# Fitting a minibinder to a Panacea domain protein

A surface of mixed chemistry asks several things of a binder at once. Aromatic and aliphatic side chains need covering, charged groups need partners or water, and exposed backbone offers hydrogen bonds only at the right distance and angle. The site here, a patch of helices and loops on a Panacea domain-containing protein from Thiotrichales, presented all of these to a 64-residue minibinder.

Target sequence: MTHPFVFNIKKAIEAILYIAASVEQPSFDRICKIMYFADKQHLEKYGRFICGDNYIAMKDGPIPSGMYDLLKSDSTKQNFRVQDEFLIHLLRAAQLDYFSESDLECLKQASQLSIQELSKDLSWQTVDENDYIKIEQIIATFSDAESLLDYLCEPCYSL

Starting binder: MKLEEVKELKIRILRLKSGYIIADFLFIDEDGDVLGEVYATLSEEELEKALEKYKDIPNITFVR

In silico complex, binder last:
Amino acid sequence: MTHPFVFNIKKAIEAILYIAASVEQPSFDRICKIMYFADKQHLEKYGRFICGDNYIAMKDGPIPSGMYDLLKSDSTKQNFRVQDEFLIHLLRAAQLDYFSESDLECLKQASQLSIQELSKDLSWQTVDENDYIKIEQIIATFSDAESLLDYLCEPCYSL
Amino acid sequence: MKLEEVKELKIRILRLKSGYIIADFLFIDEDGDVLGEVYATLSEEELEKALEKYKDIPNITFVR
């Protein structure tokens, strides 16, 4: 991984709950696409991912690796259930205290988008299937991509 | 972390196009050991408040 962010399991569970409550058909695919779009916007505007996840290039798009494991995991079934293989049924509301205002801004905006709108960014398609998507590939279209990449990937305090 | 033990504060910032600032604060003791690190996204006003909060640290440097 090429970014300094650490995956936050508890926050990711709350993000699943928030997104699933915000959409009509909360499938794994829909949730993952929303998370990627929200993370990309949050990184551009605020300089970090929301839950600190890593992304894997899959056939149908970028997949948040840690969040996807939670969607599949039996250990999360007190929070939500998976119906018809890939649809989420909520068992509780999200605890919004886990989120900053900027987190909620990006999650809310992404949750309002159609699958077509969420899928417009194809920059990840050059990444081999099942490989991690590098941070430089995610930020390639940002106007400040070079300086942001230098900041995120260089250990500035190692000397 | 106890602020009295901090003898050096290294700060790295990046101003984003949005107007927000990414900042890393590295708190270092007399022996050069890291006491703590904070990664934050700040407004300009919040950065000013943070610098005022830490003004009594003897050696504050901005690093690349």
């Amino acid at each position: 991984m090429t970014h300094p962010f650490v995956f936050n399991i508890k926050k990711a569970i709350e993000a699943i709950l928030y997104i699933a409550a915000s959409v009509e058909q909360p499938s794994f695919d829909r949730i993952c696409k929303i998370m990627y779009f929200a993370d990309k916007q949050h990184l551009e505007k605020y300089g970090r991912f929301i839950c600190g996840d890593n992304y894997i290039a899959m056939k149908d798009g970028p997949i948040p690796s840690g969040m996807y494991d939670l969607l599949k995991s039996d250990s999360t079934k007190q929070n939500f259930r998976v119906q018809d293989e890939f649809l989420i049924h909520l068992l509780r509301a999200a605890q919004l205290d886990y989120f900053s205002e900027s987190d909620l801004e990006c999650l809310k905006q992404a949750s309002q988008l159609s699958i077509q709108e969420l899928s417009k960014d194809l920059s990840w398609q050059t990444v081999d299937e099942n490989d991690y998507i590098k941070i430089e590939q995610i930020i390639a279209t940002f106007s400040d991509a070079e300086s942001l990449l230098d900041y995120l990937c260089e250990p500035c305090y190692s000397l | 972390m106890k602020l009295e033990e901090v003898k050096e504060l290294k700060i790295r910032i990046l101003r984003l196009k949005s107007g927000y600032i990414i900042a890393d604060f590295l708190f270092i003791d007399e022996d050069g050991d890291v006491l703590g690190e904070v990664y934050a996204t700040l407004s300009e006003e919040e950065l000013e408040k943070a610098l005022e909060k830490y003004k009594d640290i003897p050696n504050i440097t901005f690093v690349r």

All structures and effects on binding below were computed, and none was measured. Each mutant was built on the best design so far, called the template, and compared with it.

At the start, the binder faced the target with a sheet. Its first strand carried R12, L14 and L16, followed by a loop with K17 and S18. The second strand carried Y20, I22, D24 and L26, and the third Y39 and T41.

1. Under T41S, predicted affinity moved upward. On the binder's third strand, threonine had rested on target Y46 and hydrogen-bonded to its backbone, and serine did both without the methyl group. Binder L16 also gained contact with target D144, and binder K17 with target S143. The smaller residue may have let the binder settle slightly differently while keeping the useful hydroxyl. This mutant became the template.

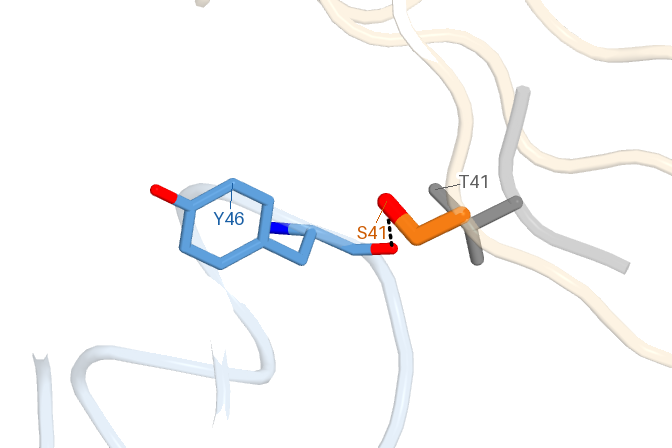
T41S beside target Y46, with the old side chain in gray, the new one in orange and the target's residues in blue. Only one of the repeated predictions is pictured each time, with dashes for its possible hydrogen bonds; the text counts only contacts that most of the models share.

2. In the model, D24E appeared to leave the binder worse at binding. The second-strand aspartate had hydrogen-bonded to target Y151 through both backbone and side chain, and had touched target C156. Glutamate kept only the backbone bond. Since the charge was unchanged, the extra methylene probably carried the carboxylate out of position. The template kept D24.

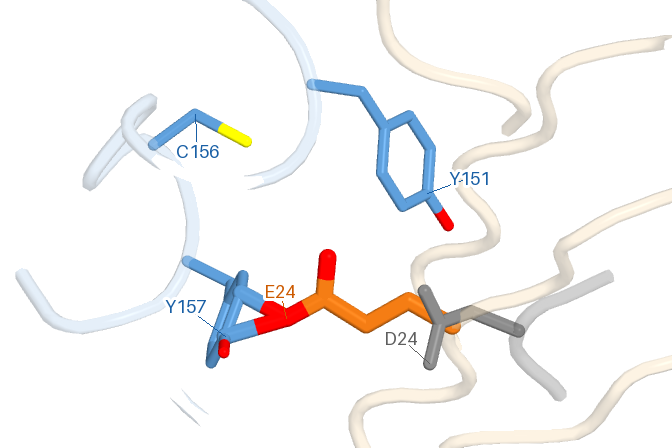
D24E with target Y151, C156 and Y157.

3. The mutant combining R12K, K17P, V34I and E37R had far lower predicted affinity, and no reliable bound arrangement emerged. In the template, binder R12 had bonded to the backbone of target Y151 and E154, and binder K17 had made a backbone bond to target D144. Binder V34 and E37 had little or no contact. Proline could have distorted the loop at 17, but no single mutation could be blamed, and the set was dropped.

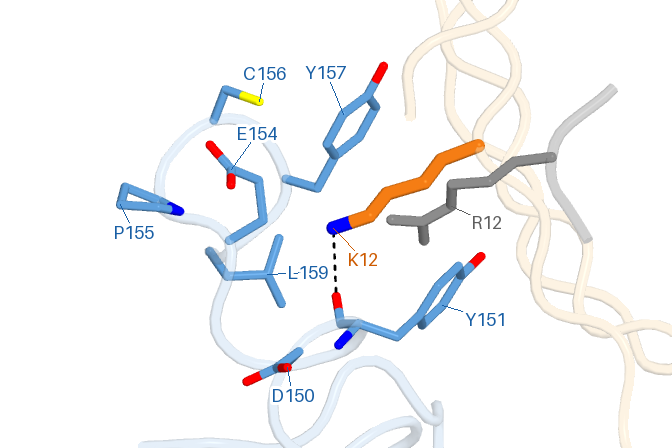
R12K with target D150, Y151, E154, P155, C156, Y157 and L159.

4. Here I22A raised predicted binding by a large margin. The second-strand isoleucine had lain against target G47 and Y151, whereas alanine touched only Y151. Next door, binder A23 gained a backbone hydrogen bond to that tyrosine and binder D24 packed against it, although binder R12 and Y39 each gave up a hydrogen bond. The branched side chain had probably been holding the strand away from the tyrosine. A22 joined the template.

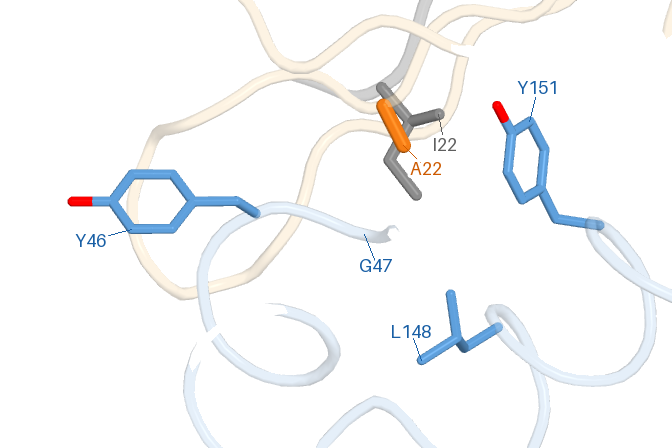
I22A among target Y46, G47, L148 and Y151.

5. Y39N was expected to lower affinity sharply. From the third strand, the binder's tyrosine had spanned target P4, F5 and Y151, a natural set of partners for an aromatic ring. Asparagine merely grazed target R48, and binder D24 stopped packing on target Y151. A short polar amide seemed unable to cover this nonpolar patch, so Y39 stayed.

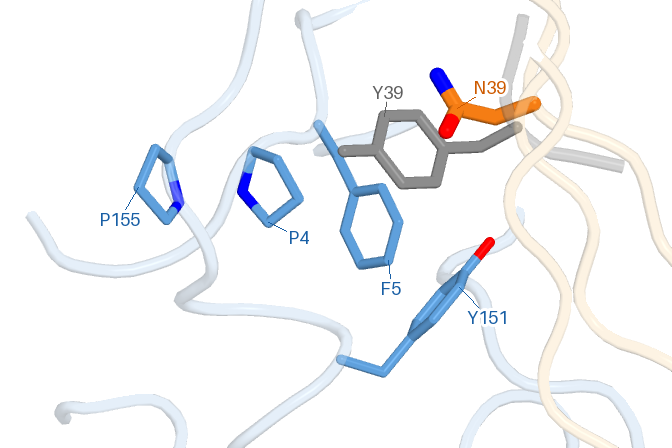
Y39N near target P4, F5, Y151 and P155.

6. For Y39V, the computed verdict was a severely impaired binder. Valine made no lasting contact where tyrosine had met target P4, F5 and Y151, and binder D24 again lost its packing on target Y151. Being hydrophobic was apparently not enough without the ring's reach. The template was unchanged.

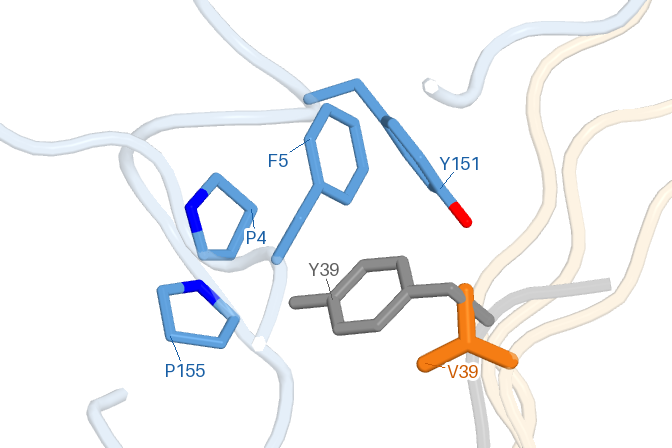
Y39V near target P4, F5, Y151 and P155.

7. With D24Q, modelled affinity fell steeply. Glutamine still lay against target Y151, but bonded to that residue's backbone in place of the bond the binder's own backbone had made. Binder Y39 lost contact with target Y151, and binder L16 with target D144. As with glutamate, a longer side chain seemed to fit poorly here, and the mutation was discarded.

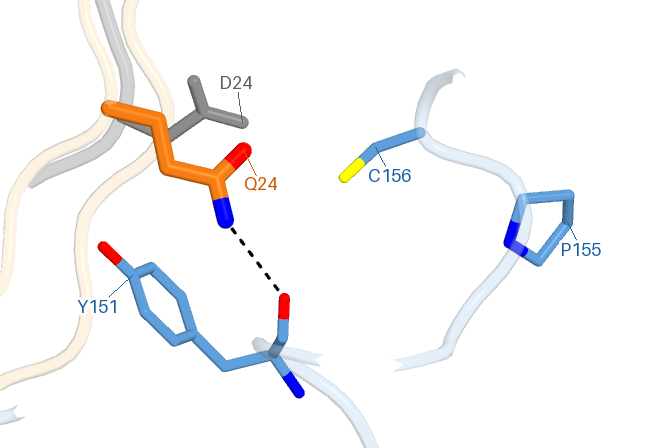
D24Q with target Y151, P155 and C156.

8. Together, R12Q, L16E, Y20R and A22Q appeared to leave the binder much worse at binding, and the model could not place it with confidence. Binder L16 and Y20 had covered target Y46, while binder R12 and A22 had met target Y151. Putting charges around one ring and a longer polar group against the other was plausibly costly, though the effects could not be separated. None was kept.

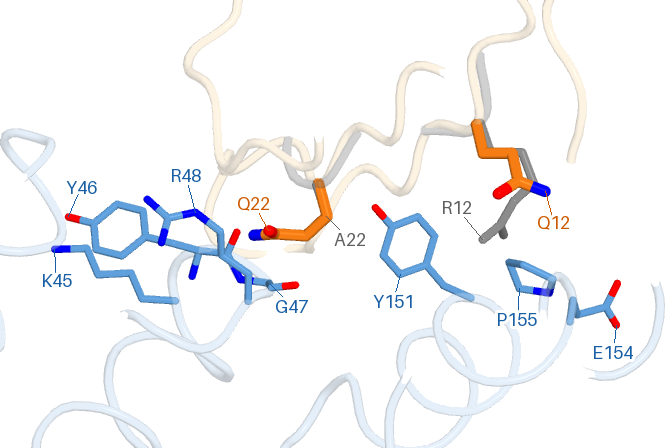
R12Q and A22Q laid onto the earlier design's pose, near target Y46, G47, Y151 and E154.

9. The K10R mutant had about the same predicted affinity as the template. Lysine at this first-strand position had no consistent target contact, and arginine only brushed target C156. Exchanging one long cation for another at the rim seemed to matter little, and K10 remained.

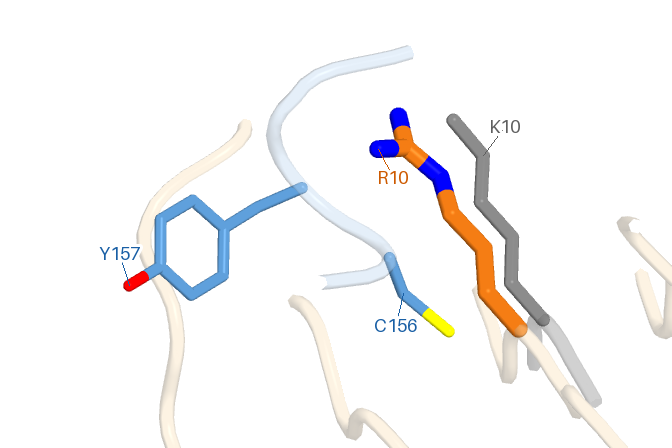
K10R beside target C156 and Y157.

10. The combination of R12Y, L14F, Y20W and S41D greatly lowered predicted binding, and the binder docked differently. Its Y12 lay on target F5 and R48, away from Y151, where arginine had been. Its F14 extended to target K45, Y46 and G47, whereas leucine had sat on S147, L148 and Y151. Binder W20 and D41 lost the hold their predecessors had on target Y46. The new aromatic contacts apparently did not repay the losses, and the template stood.

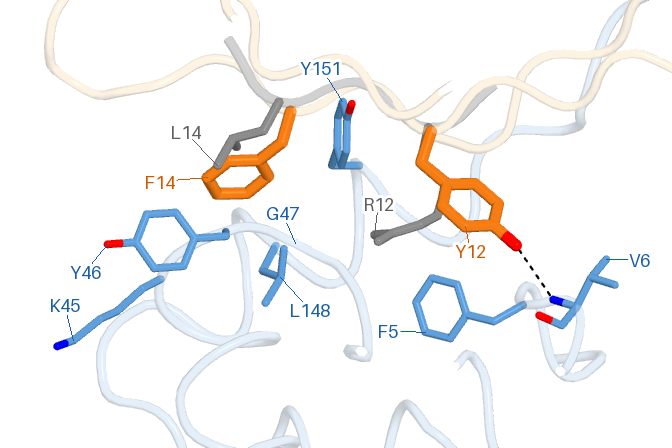
L14F and R12Y, with the old binder laid onto the new pose, near target F5, V6, Y46, L148 and Y151.

11. L14Y, L16E, K17M and Y20L were jointly expected to weaken affinity drastically, and gave no dependable model of the complex. Binder L14 had nestled against target L148 and Y151, binder L16 and Y20 against target Y46, and binder K17 against target S143 and D144. Glutamate at 16 would have put a negative charge near target D144, but that was only one possible cause. The set was rejected.

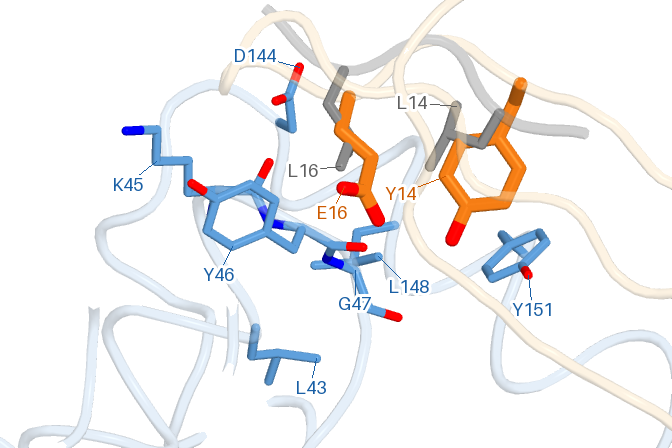
L14Y and L16E laid onto the earlier design's pose, near target Y46, D144, L148 and Y151.

12. The prediction for K17M, S18A, A22I and Y39F together was a badly impaired binder, with no trustworthy docking. The loop mutations removed polar side chains from residues that had bonded to the backbone of target S143 and K45. The other mutations restored bulk beside target Y151 and took the hydroxyl off the ring facing target P4 and F5. Isoleucine was a suspect, given mutant 4, but was not isolated here. Nothing carried forward.

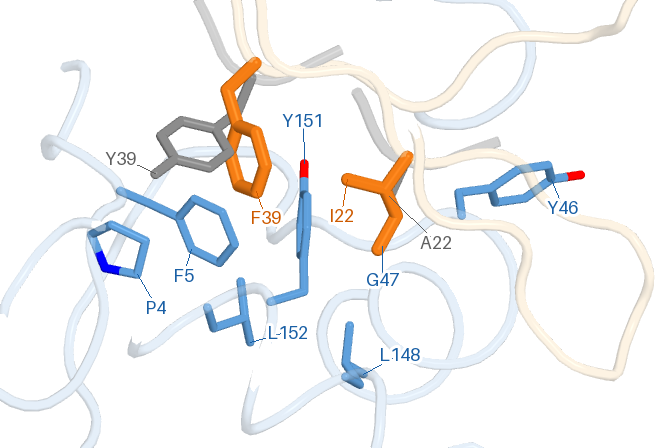
Y39F and A22I laid onto the earlier design's pose, near target P4, F5, G47 and Y151.

13. Under R12K, L26A, V34I and E37R, predicted affinity rose. Binder R12 had engaged target Y151, whereas K12 formed a salt bridge with target E154, bonded to its backbone and touched C156. Binder positions 26, 34 and 37 had lacked stable contacts. Now I34 packed on target Y157, R37 bonded to its backbone and A26 grazed C156 and Y157. Binder K10 and D24 also gained contacts on this stretch, while binder K17 lost its bonds to the backbone of target S143 and to D144.

Added positive charge plausibly suited this acidic end of the target, though the credit belonged to the group, which entered the template. Mutant 3 had shared R12K, V34I and E37R, so its poor prediction may have come from K17P, the absence of L26A or its earlier template.

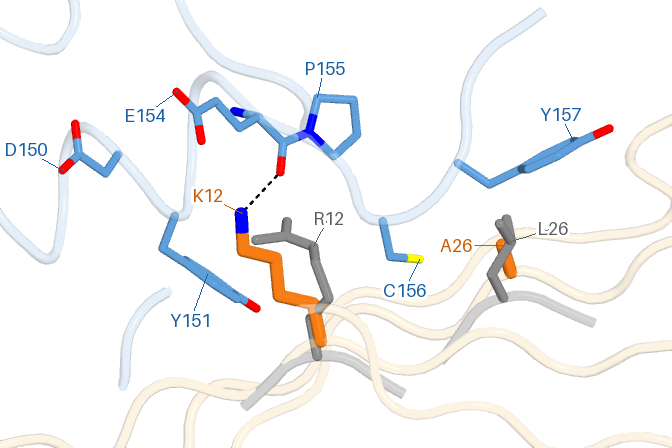
R12K and L26A with target D150, Y151, E154, P155, C156 and Y157.

14. In the model, A26M appeared to weaken binding. The second-strand alanine had lightly touched target C156 and Y157, but methionine found no stable partner. Binder K10 lost both of those residues, and binder K12 traded the backbone of target E154 for that of D150, Y151 and C153. A small residue may have left room for the target's terminal loop to lie against the sheet. A26 stayed.

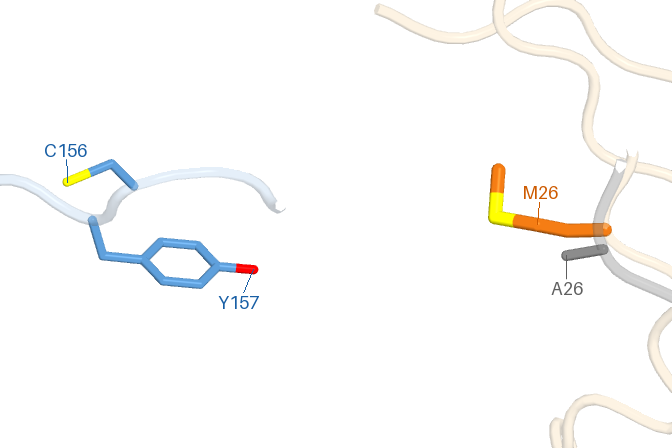
A26M beside target C156 and Y157.

15. The Y39I mutant had much lower predicted affinity. Isoleucine still touched target P4 and F5 but, unlike tyrosine, missed Y151. Binder D24 also lost its hydrogen bonds to target Y151 and C156. A branched aliphatic group seemed to cover only part of the patch, and the tyrosine was retained.

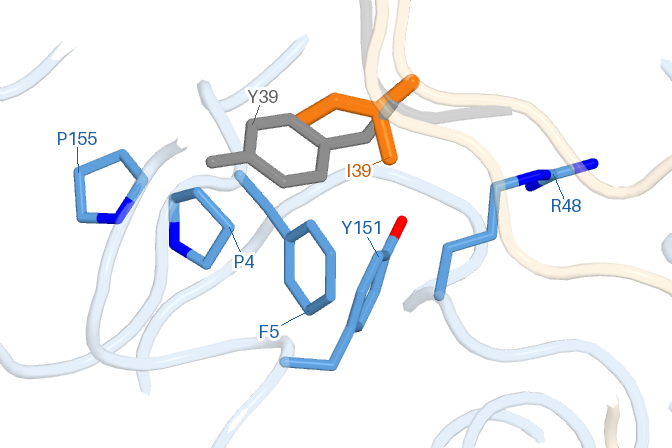
Y39I with target P4, F5, R48, Y151 and P155.

16. Introducing K12M, K17Y, S18D and D24M cut predicted binding heavily and left the binder's placement uncertain. Methionine could not reproduce the salt bridge from binder K12 to target E154, and it lengthened position 24, where aspartate had fitted against target Y151 and C156. The loop residues had hydrogen-bonded to target S143 and K45. Any of these changes might have contributed, and all were dropped.

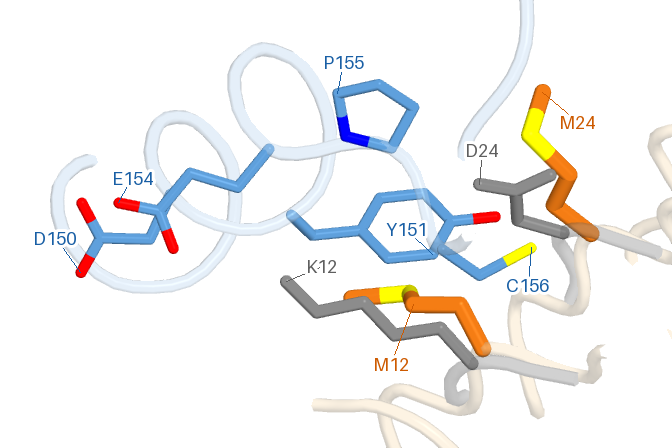
K12M and D24M laid onto the earlier design's pose, near target Y151, E154, P155 and C156.

17. A22I on its own was expected to reduce affinity greatly. Isoleucine touched target G47 as well as Y151, but binder A23 lost its backbone bond to that tyrosine and binder D24 its packing. New contacts from binder K12, L16 and K17 did not compensate. This mirrored mutant 4 and strengthened the inference that the strand needed a close approach. The template kept alanine.

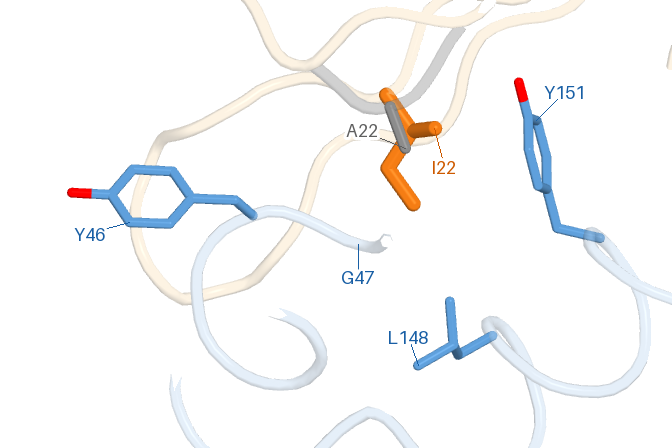
A22I among target Y46, G47, L148 and Y151.

18. For K10F, L16W, A23M and R37W, the computed verdict was a far weaker binder with no convincing bound position. Binder K10 and R37 had engaged the target's C156 and Y157 stretch, binder L16 had lain on target Y46, and binder A23 had bonded through its backbone to target Y151. Crowding or lost positive charge could each have been responsible. The template was left alone.

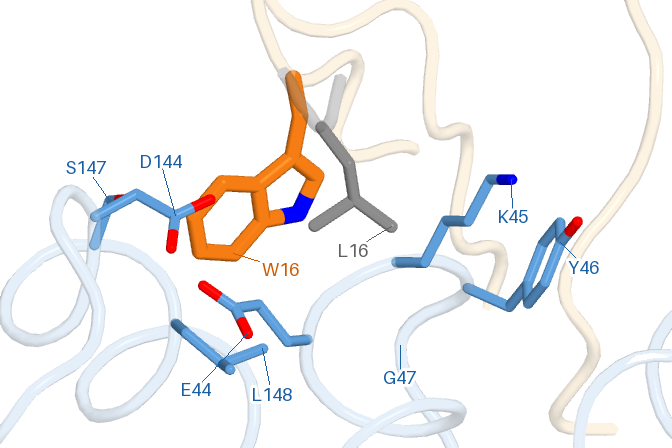
L16W laid onto the earlier design's pose, near target K45, Y46, D144 and L148.

19. With Y39F, modelled affinity moved downward, though less steeply than with the other single mutations at 39. Phenylalanine kept target P4 and F5 but touched R48 in place of Y151. Binder K10 and K12 lost target C156, while binder R37 gained a salt bridge to target E154. The tyrosine's hydroxyl had no hydrogen bond to the target in this template, so its value was not fully explained, although it may have helped position the ring. Y39 stayed.

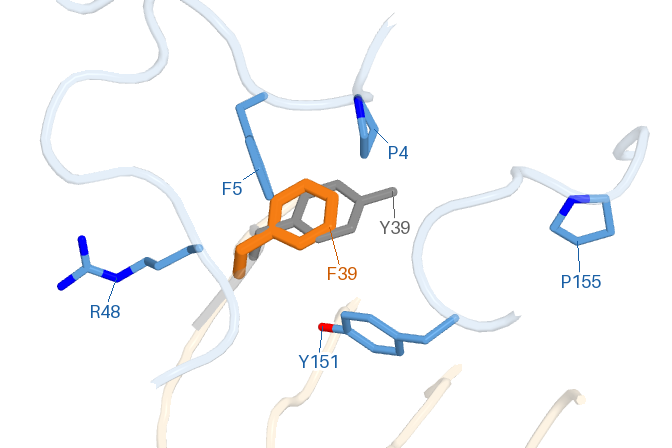
Y39F with target P4, F5, R48, Y151 and P155.

The best design overall was mutant 13, carrying R12K, I22A, L26A, V34I, E37R and T41S. It was predicted to bind far better than the starting design, with a confidently modelled interface.

Final binder: MKLEEVKELKIKILRLKSGYIAADFAFIDEDGDILGRVYASLSEEELEKALEKYKDIPNITFVR

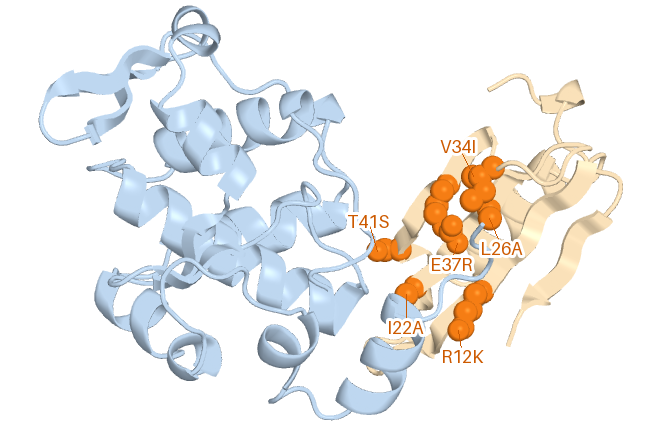
The final complex, with the target in pale blue, the binder in pale orange and side chains that differ from the start as orange spheres.

For this target, the predictions favored a sheet drawn close around target Y151. That called for alanine at binder position 22, backbone hydrogen bonds from 23 and 24, and a short aspartate at 24. Binder position 39 did best with tyrosine, which spanned target P4, F5 and Y151, and phenylalanine only partly replaced it.

On one flank, serine at binder 41 was preferred to threonine against target Y46. Binder L14, L16 and Y20 covered the nearby nonpolar surface, and binder K17 and S18 supplied hydrogen bonds, though none of these was tested alone. On the other flank, the favored combination was lysine at binder 12 for target E154, a small residue at 26, and isoleucine at 34 with arginine at 37 for target Y157.

The predictions argued against bulk at binder 22 or 26, longer side chains at 24 and nonaromatic residues at 39. Mutants that replaced several of the residues around target Y46 and Y151 at once were also consistently disfavored.